A phenylalanine on one of the target's helices distinguished this site, lying beneath both a strand and a loop of the starting binder. The target was an SGNH hydrolase-type esterase domain-containing protein from Dothideomycetes, possibly one domain of it, and the binder was a 67-residue minibinder. Structures and outcomes alike were computed, with each effect judged by comparing predicted interfaces, and nothing was measured.

Target sequence: MAYSLSTTVDNRAIGGRSARSYTREGRFDDIASDLVAGDFVVIEFGHNDGGSLTPTDNGRTDCPGDGDEVCNTDVESSILTYVAYLENAARKFTDLGAYVIVSSPTPNNPWETGAFTYSPNRFTGYSEMVANEFENAIFIDHGQLVANEFERLGASTVDTYFPNDHTHTSPEGADVVAQSFVRGLLCSDSPLAQYVTNSTNSVIGSCL

Starting binder: RRFRIFFVGLYPHPSVGEARLRLLLRLPNDDDDDDEEVEIEIVWSLNGSTTTIRRSDGSVEVTTRPN

This is the structural model for those sequences.
Amino acid sequence: MAYSLSTTVDNRAIGGRSARSYTREGRFDDIASDLVAGDFVVIEFGHNDGGSLTPTDNGRTDCPGDGDEVCNTDVESSILTYVAYLENAARKFTDLGAYVIVSSPTPNNPWETGAFTYSPNRFTGYSEMVANEFENAIFIDHGQLVANEFERLGASTVDTYFPNDHTHTSPEGADVVAQSFVRGLLCSDSPLAQYVTNSTNSVIGSCL
Amino acid sequence: RRFRIFFVGLYPHPSVGEARLRLLLRLPNDDDDDDEEVEIEIVWSLNGSTTTIRRSDGSVEVTTRPN
């Protein structure tokens, strides 16, 4: 059967994917085929969506813009914007009766220059735009939640969270990232929040 | 009513070791006297992720997804 009655969480996240490549691989369509009205879908992209389509198309970079812009390369025709890809997915999911959460991407090491620096990148605003188009979608600013905790924790601690590069974390840094998402859920207006029982003391961070 | 949560793209990006997300849910059971409690743990590593779902009836479901 297409449904599993025992499954409460279905993790479809795959490393290295962008809004574009997830769409091209048919993975949003795979999720839609399994959805039942009342399900929740948490969407967070941005880390792999940046860069340039020229001189080399890496297969992940979206067409620049926030609307109906279309790009073509020697790798792929009809490349859409980040916003267009995610609005198409969110429309598909909400039309099927699901609730959507669009979550902003998390920061690289905001202390790497020696002083705290965080400015939301364009994918944060794009994610908020996507969520605001649908009555049954909400935005969680995951990136800002993480940035606030990294600011509070300070450079000496947070620099240890990025042992190999400015993006990938130690287990301790990844735990801050994950807990900040749960904080975002607890603070959100999503219907999902009513079911979350993580205690305030067991989850890092504060509401924005 | 039962529902599922699909995580799409959320990936804490550990470079070594493991990252864990722990989500606790209490689900109403309109056809039964007791709420269902569900503990979800997602563990990410460089090689993929493992989701463990533990329910108040003692059942455990484990799903592994490679990168």

That phenylalanine was the target's F181. The binder's first strand ran between two target strands, pairing through its backbone with T8 to A13 on one side and F40 to E44 on the other. A binder loop then reached the target's H168 and T169, and the second strand paired with the target's Y195 to N198. Each variant carried two swaps in the binder and was compared with the baseline, the best design up to that point.

## Variant 1: positions 12 and 25

The swaps were P to E at position 12 and L to V at position 25. The loop proline had rested on the target's A174 and V177, and the strand leucine on its Y195 and V196.

The predicted outcome was a loss of binding. E12 left the helix to hydrogen bond with the target's N48, while V25 reached only Y195. A new polar contact probably did not repay the lost nonpolar packing, though either swap could have been responsible.

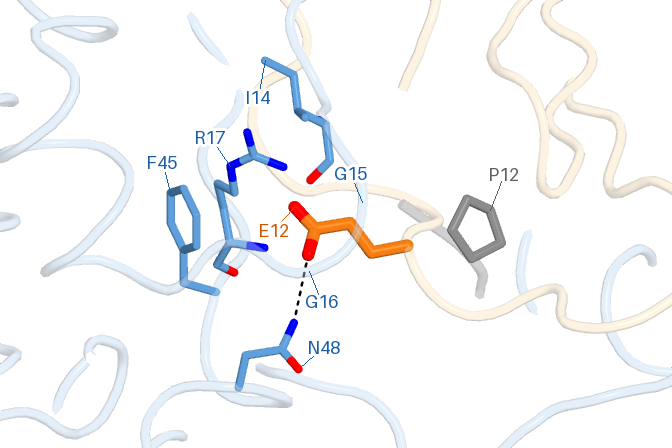
P to E at position 12 near the target's F45 and N48, with the old binder laid onto the new pose, the old side chain gray, the new one orange and target residues blue. These views use one predicted model apiece and draw its polar contacts as dashes; the discussion ignores those that don't recur across predictions.

## Variant 2: positions 1 and 55

This variant combined R to I at position 1 with R to F at position 55. The terminal arginine had only grazed the target's A37 and G38. The binder's R55 had lain against the target's S6, hydrogen bonding to its backbone and to T8.

Predicted affinity turned out lower. I1 found no steady partner, and F55 merely brushed the target's S6 and T7. A phenyl ring cannot replace arginine's hydrogen bonds, which made position 55 the likelier cause.

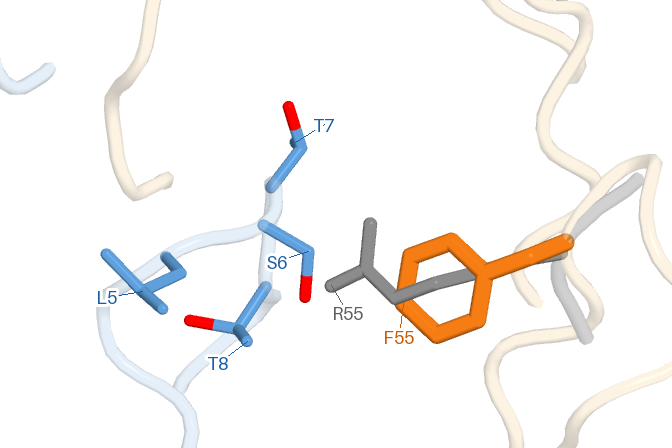
R to F at position 55, beside the target's L5, S6, T7 and T8.

## Variant 3: positions 7 and 40

Here the swaps were F to Y at position 7 and I to F at position 40. The binder's F7 had sat among the target's V9, N11, V42 and F181, and I40 had also touched V9.

The modelled complex was likely looser than the baseline's. Y7 kept its backbone pairing but lost the target's V9, which the binder's F40 still touched. A hydroxyl may have been unwelcome in this largely nonpolar pocket, or the new ring at position 40 too bulky.

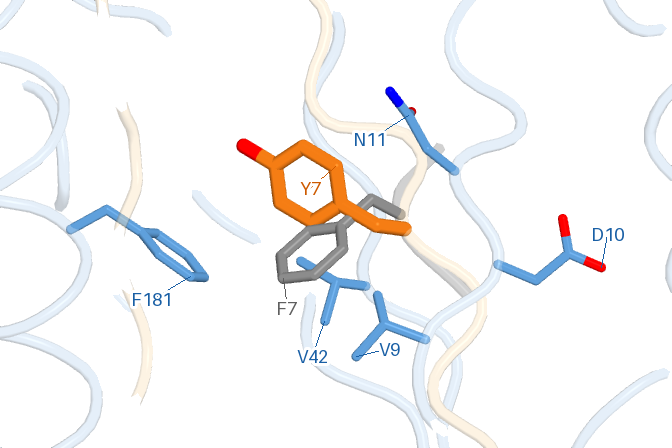
F to Y at position 7, among the target's V9, N11, V42 and F181.

## Variant 4: positions 12 and 26

P to A at position 12 came with R to K at position 26. The proline had contacted the target's A174 and V177, whereas the arginine held the target's Y195 through backbone alone.

The pair was expected to weaken the complex. K26 preserved the backbone bond, but A12 had no lasting contact with the target. This pointed toward the proline, whose ring may have supplied both packing and a constraint on the loop.

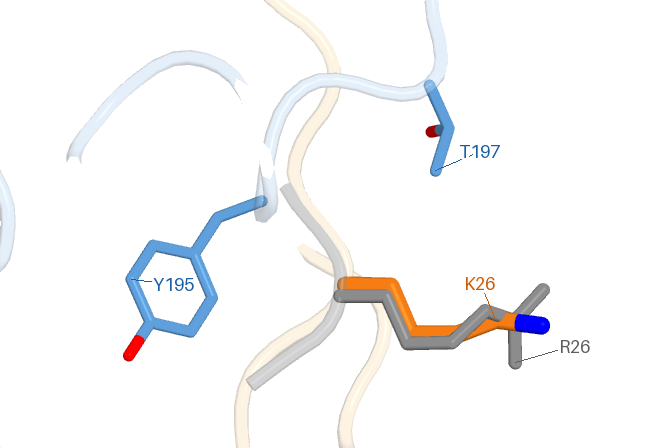
R to K at position 26, next to the target's Y195 and T197.

## Variant 5: positions 25 and 65

The swaps were L to F at position 25 and R to Y at position 65. The leucine had covered the target's Y195 and V196. The arginine had formed a salt bridge with the target's D10 and a hydrogen bond to the N11 backbone, despite lying near the like charge of R12.

Predicted affinity for the target worsened. F25 added the target's L192 to its contacts, and Y65 lay against D10 and N11 without either polar bond. Those bonds may have been worth more than the added packing.

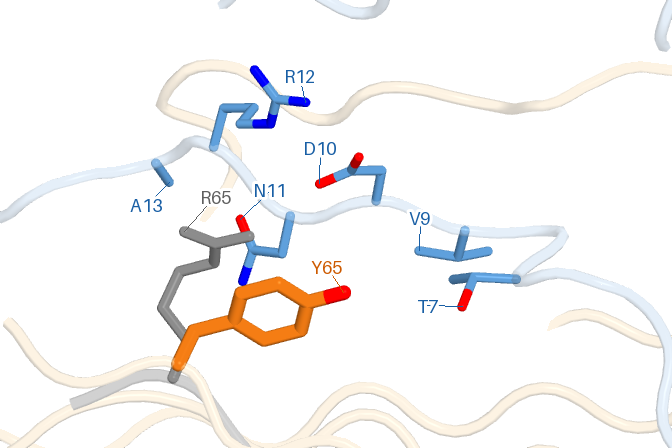
R to Y at position 65, near the target's D10, N11 and R12.

## Variant 6: positions 6 and 13

This variant joined F to Y at position 6 with H to Y at position 13. The binder's F6 had touched the target's D10, R12, I31, D34, L35, D39 and V41. Its H13 had leaned on the target's H47 and H168 and paired through backbone with T169.

The result was a predicted gain in binding, and both tyrosines were carried into the new baseline. Y6 kept its neighbours except D34, and Y13 kept all of them. The binder's R4 gained packing on the target's D10 but lost its bonds to D34 and the D39 side chain. The contacts did not explain the gain, although tyrosine plausibly suited both partly polar settings.

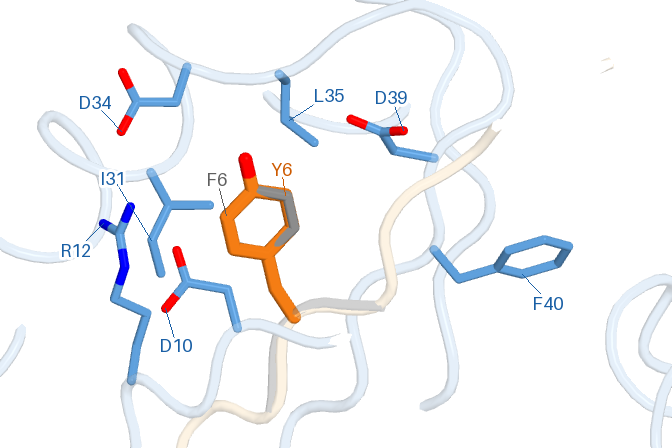
F to Y at position 6, among the target's D10, R12, I31, D34, L35 and D39.

## Variant 7: positions 9 and 40

G to D at position 9 was paired with I to V at position 40. The glycine had skimmed the target's A13, E44 and F45, and the isoleucine had rested on its V9.

Computed affinity came out about the same, so neither swap was kept. D9 settled against the target's F45, and V40 retained V9. The binder's I42 also reached the target's V9, perhaps making up for the smaller side chain.

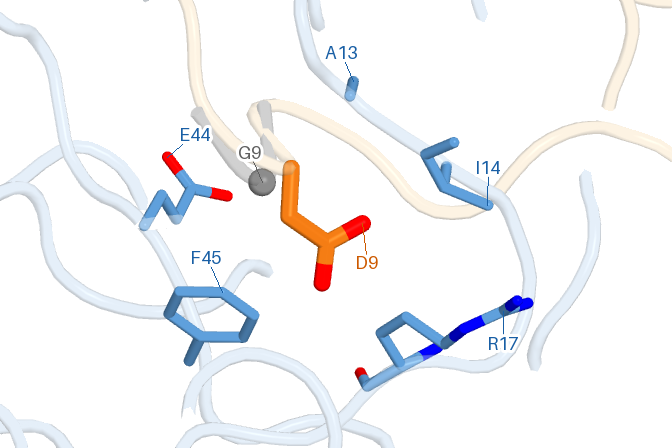
G to D at position 9, near the target's A13, E44 and F45.

## Variant 8: positions 7 and 10

The swaps were F to L at position 7 and L to R at position 10. Both original residues had pressed on the target's F181, with F7 also touching V9, N11 and V42.

This complex was predicted to be looser than the baseline's. L7 no longer reached F181, and R10 made only faint contact with the target's A13 and E44. Losing both contacts with that aromatic ring was the likely cost, though the shares could not be separated.

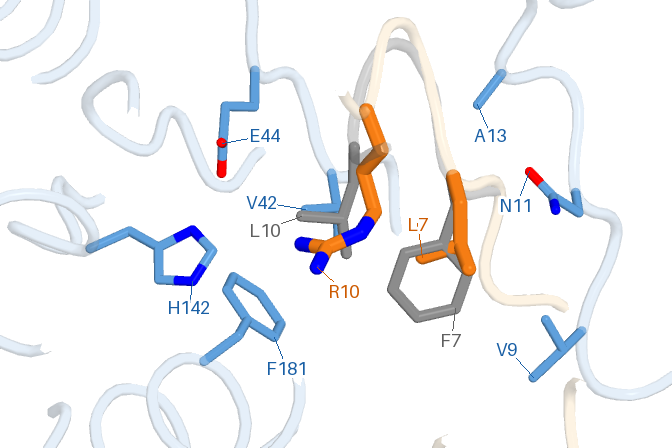
F to L at position 7 and L to R at position 10, with the target's V9, V42, E44 and F181.

## Variant 9: positions 23 and 55

L to G at position 23 accompanied R to F at position 55. The leucine had lain on the target's V196, and the arginine had hydrogen bonded to its S6 and T8.

These swaps were expected to weaken the complex greatly. The binder could not be placed with confidence, so its new contacts were unknown. Glycine removes a side chain and tends to destabilize strands, which may have compounded the loss of the arginine.

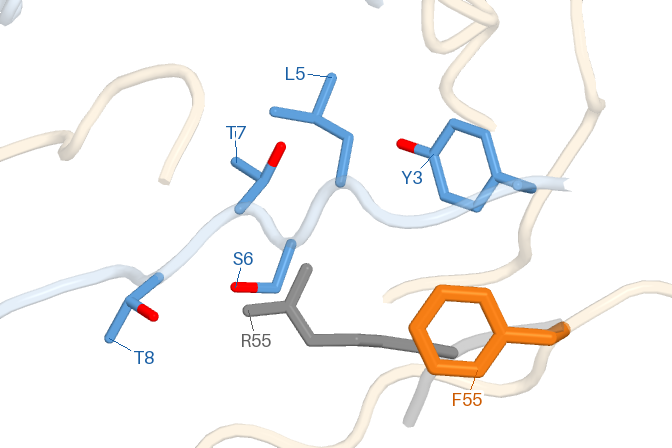
R to F at position 55, with the target's Y3 and L5 to T8.

## Variant 10: positions 16 and 40

The swaps were V to L at position 16 and I to L at position 40. The loop valine had lightly touched the target's N164, T169 and P171, while the isoleucine sat on its V9.

Predicted affinity fell sharply. Both leucines kept the same partners, and the binder's Y13 even gained a hydrogen bond to the target's T169, so the contacts offered no explanation. Both swaps removed a beta-branched side chain, which might have affected the binder's own shape.

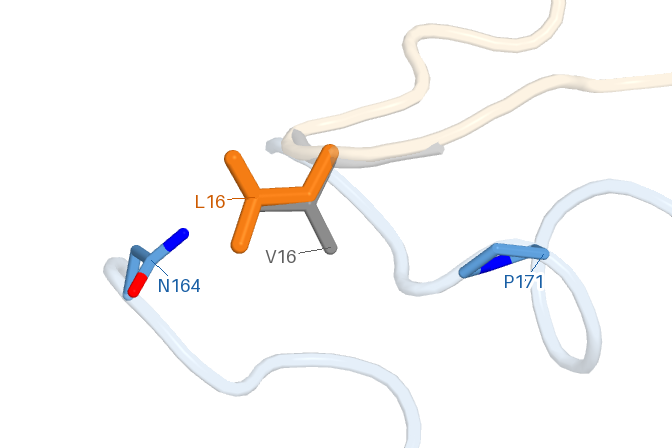
V to L at position 16, near the target's N164 and P171.

## Variant 11: positions 24 and 40

This variant had L to E at position 24 and I to V at position 40. The leucine had bonded through its backbone to the target's T197 and N198 and lain against N198. The isoleucine had contacted the target's V9.

The outcome was a gain in predicted binding, and both swaps entered the baseline. The contacts were unchanged. Glutamate may have suited the polar threonine and asparagine better than leucine did. V40 had brought no gain alongside D9, which hinted at E24 without isolating it.

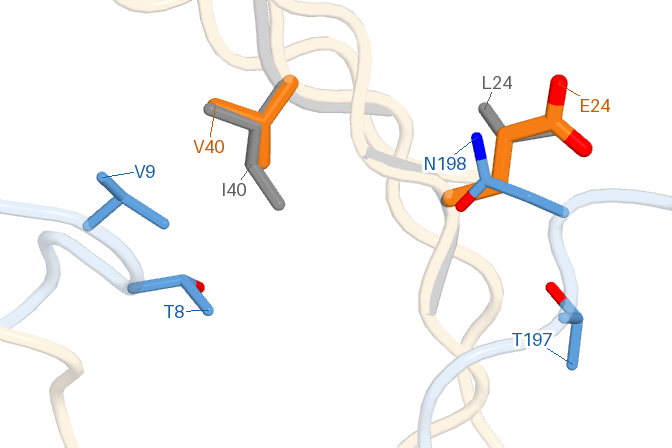
L to E at position 24 and I to V at position 40, with the target's V9, T197 and N198.

## Variant 12: positions 11 and 21

Y to F at position 11 came with L to F at position 21. The tyrosine had touched the target's G15, and the leucine its helical A178 and V182.

Modelled affinity was essentially unchanged, and the baseline stood. Both new rings reached the target's F181, but the binder's F7 lost it, and its S15 lost the target's H168. The packing seemed to have been redistributed with no net benefit.

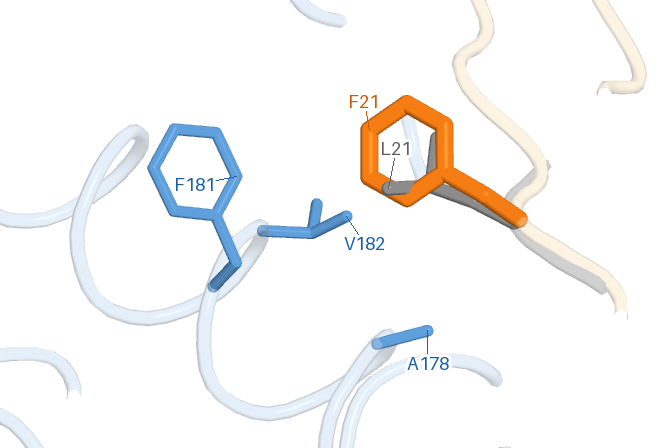
L to F at position 21, against the target's A178, F181 and V182.

## Variant 13: positions 9 and 11

The swaps were G to D at position 9 and Y to F at position 11. The glycine had scarcely met the target's A13, E44 and F45, and the tyrosine had rested on its G15.

The predicted complex was likely no different from the baseline's, and the swaps were dropped. D9 lay against the target's E44 and F45, while F11 only grazed E44, H142 and V177. The binder's L10 lost the target's F181. Both positions appeared tolerant of these swaps, although offsetting effects were possible.

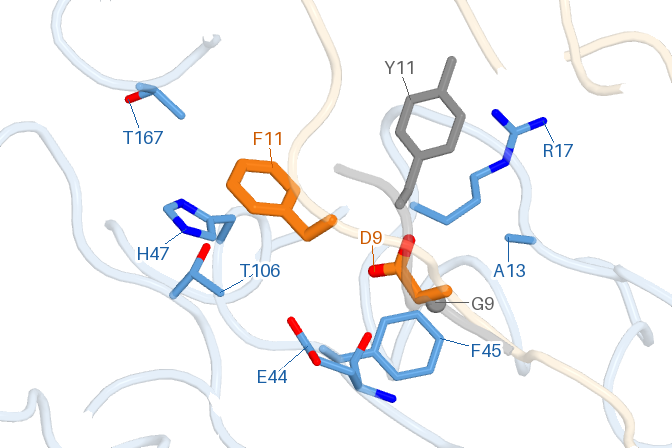
Y to F at position 11 and G to D at position 9, near the target's A13, E44, F45 and H47.

## Variant 14: positions 12 and 61

P to M at position 12 was combined with E to P at position 61. In this baseline the proline only brushed the target's T169, A174 and V177. The strand glutamate lay on the target's T7 and hydrogen bonded to it.

A much weaker complex was expected. M12 packed against the target's V177 and A178, but P61 lost T7, and the binder's R65 lost its bonds to the target's D10 and N11. Proline lacks a backbone NH and probably distorted that strand, though removing P12 may also have contributed.

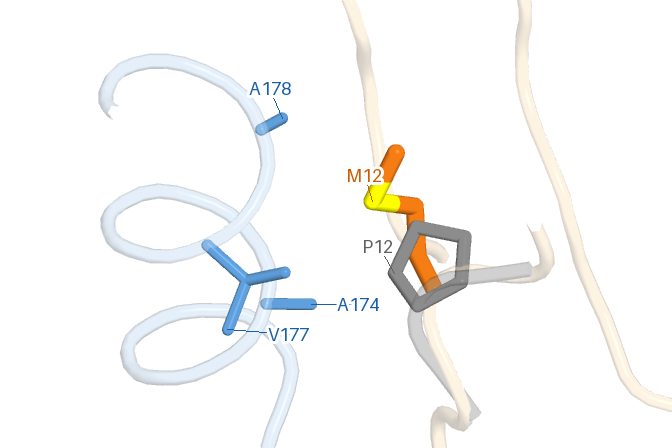
P to M at position 12, beside the target's A174, V177 and A178.

## Variant 15: positions 18 and 27

The swaps were E to A at position 18 and L to V at position 27. The glutamate had been in slight contact with the target's P171, and the leucine had leaned on its Y195.

Predicted affinity was maintained, and the baseline stayed. A18 remained at the fringe of P171, and V27 had no steady partner. The leucine was probably dispensable because other binder residues also contacted the target's Y195.

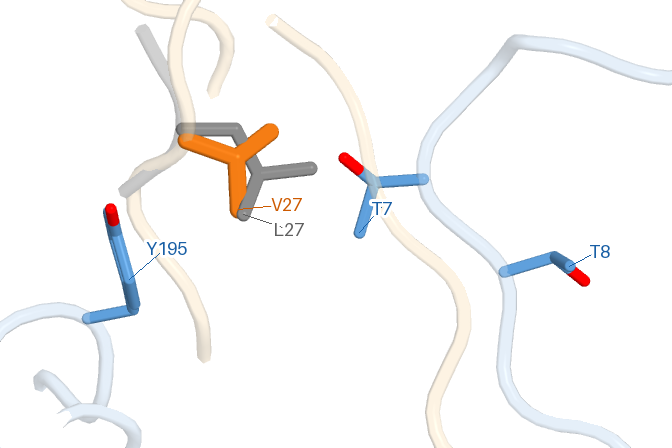
L to V at position 27, with the target's T7, T8 and Y195.

## What the predictions favored

The best design was variant 11, carrying F to Y at position 6, H to Y at position 13, L to E at position 24 and I to V at position 40. Its predicted binding was far better than the start's, and its interface was modelled with confidence.

Final binder: RRFRIYFVGLYPYPSVGEARLRLELRLPNDDDDDDEEVEVEIVWSLNGSTTTIRRSDGSVEVTTRPN

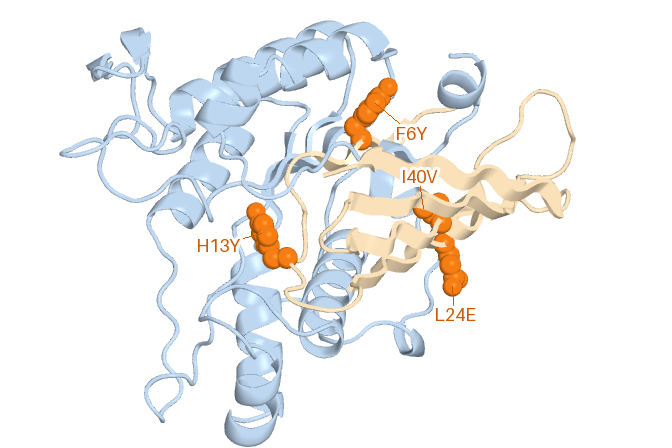
The final complex, with the target pale blue, the binder pale orange and the side chains that differ from the start as orange spheres.

Backbone pairing by binder positions 4 to 8 and 24 to 26 framed the interface. Because swaps came in pairs, each side-chain preference remained an inference. The predictions favored phenylalanine at position 7 by the target's V9 and F181, with leucines at 10, 23 and 25 covering nonpolar surface. They favored tyrosines at 6 and 13 in partly polar surroundings, glutamate at 24 beside the target's N198, and a small branched residue at 40 on its V9. Binder R55, E61 and R65 supplied polar bonds along the target's S6 to N11.

Positions 9, 11, 18, 21 and 27 tolerated the swaps tried. The predictions went against variants that replaced the binder's P12, stripped those polar bonds, gave up both contacts with the target's F181, or put glycine or proline into a strand. Even mild-looking leucines at positions 16 and 40 were together predicted to cost a great deal of binding.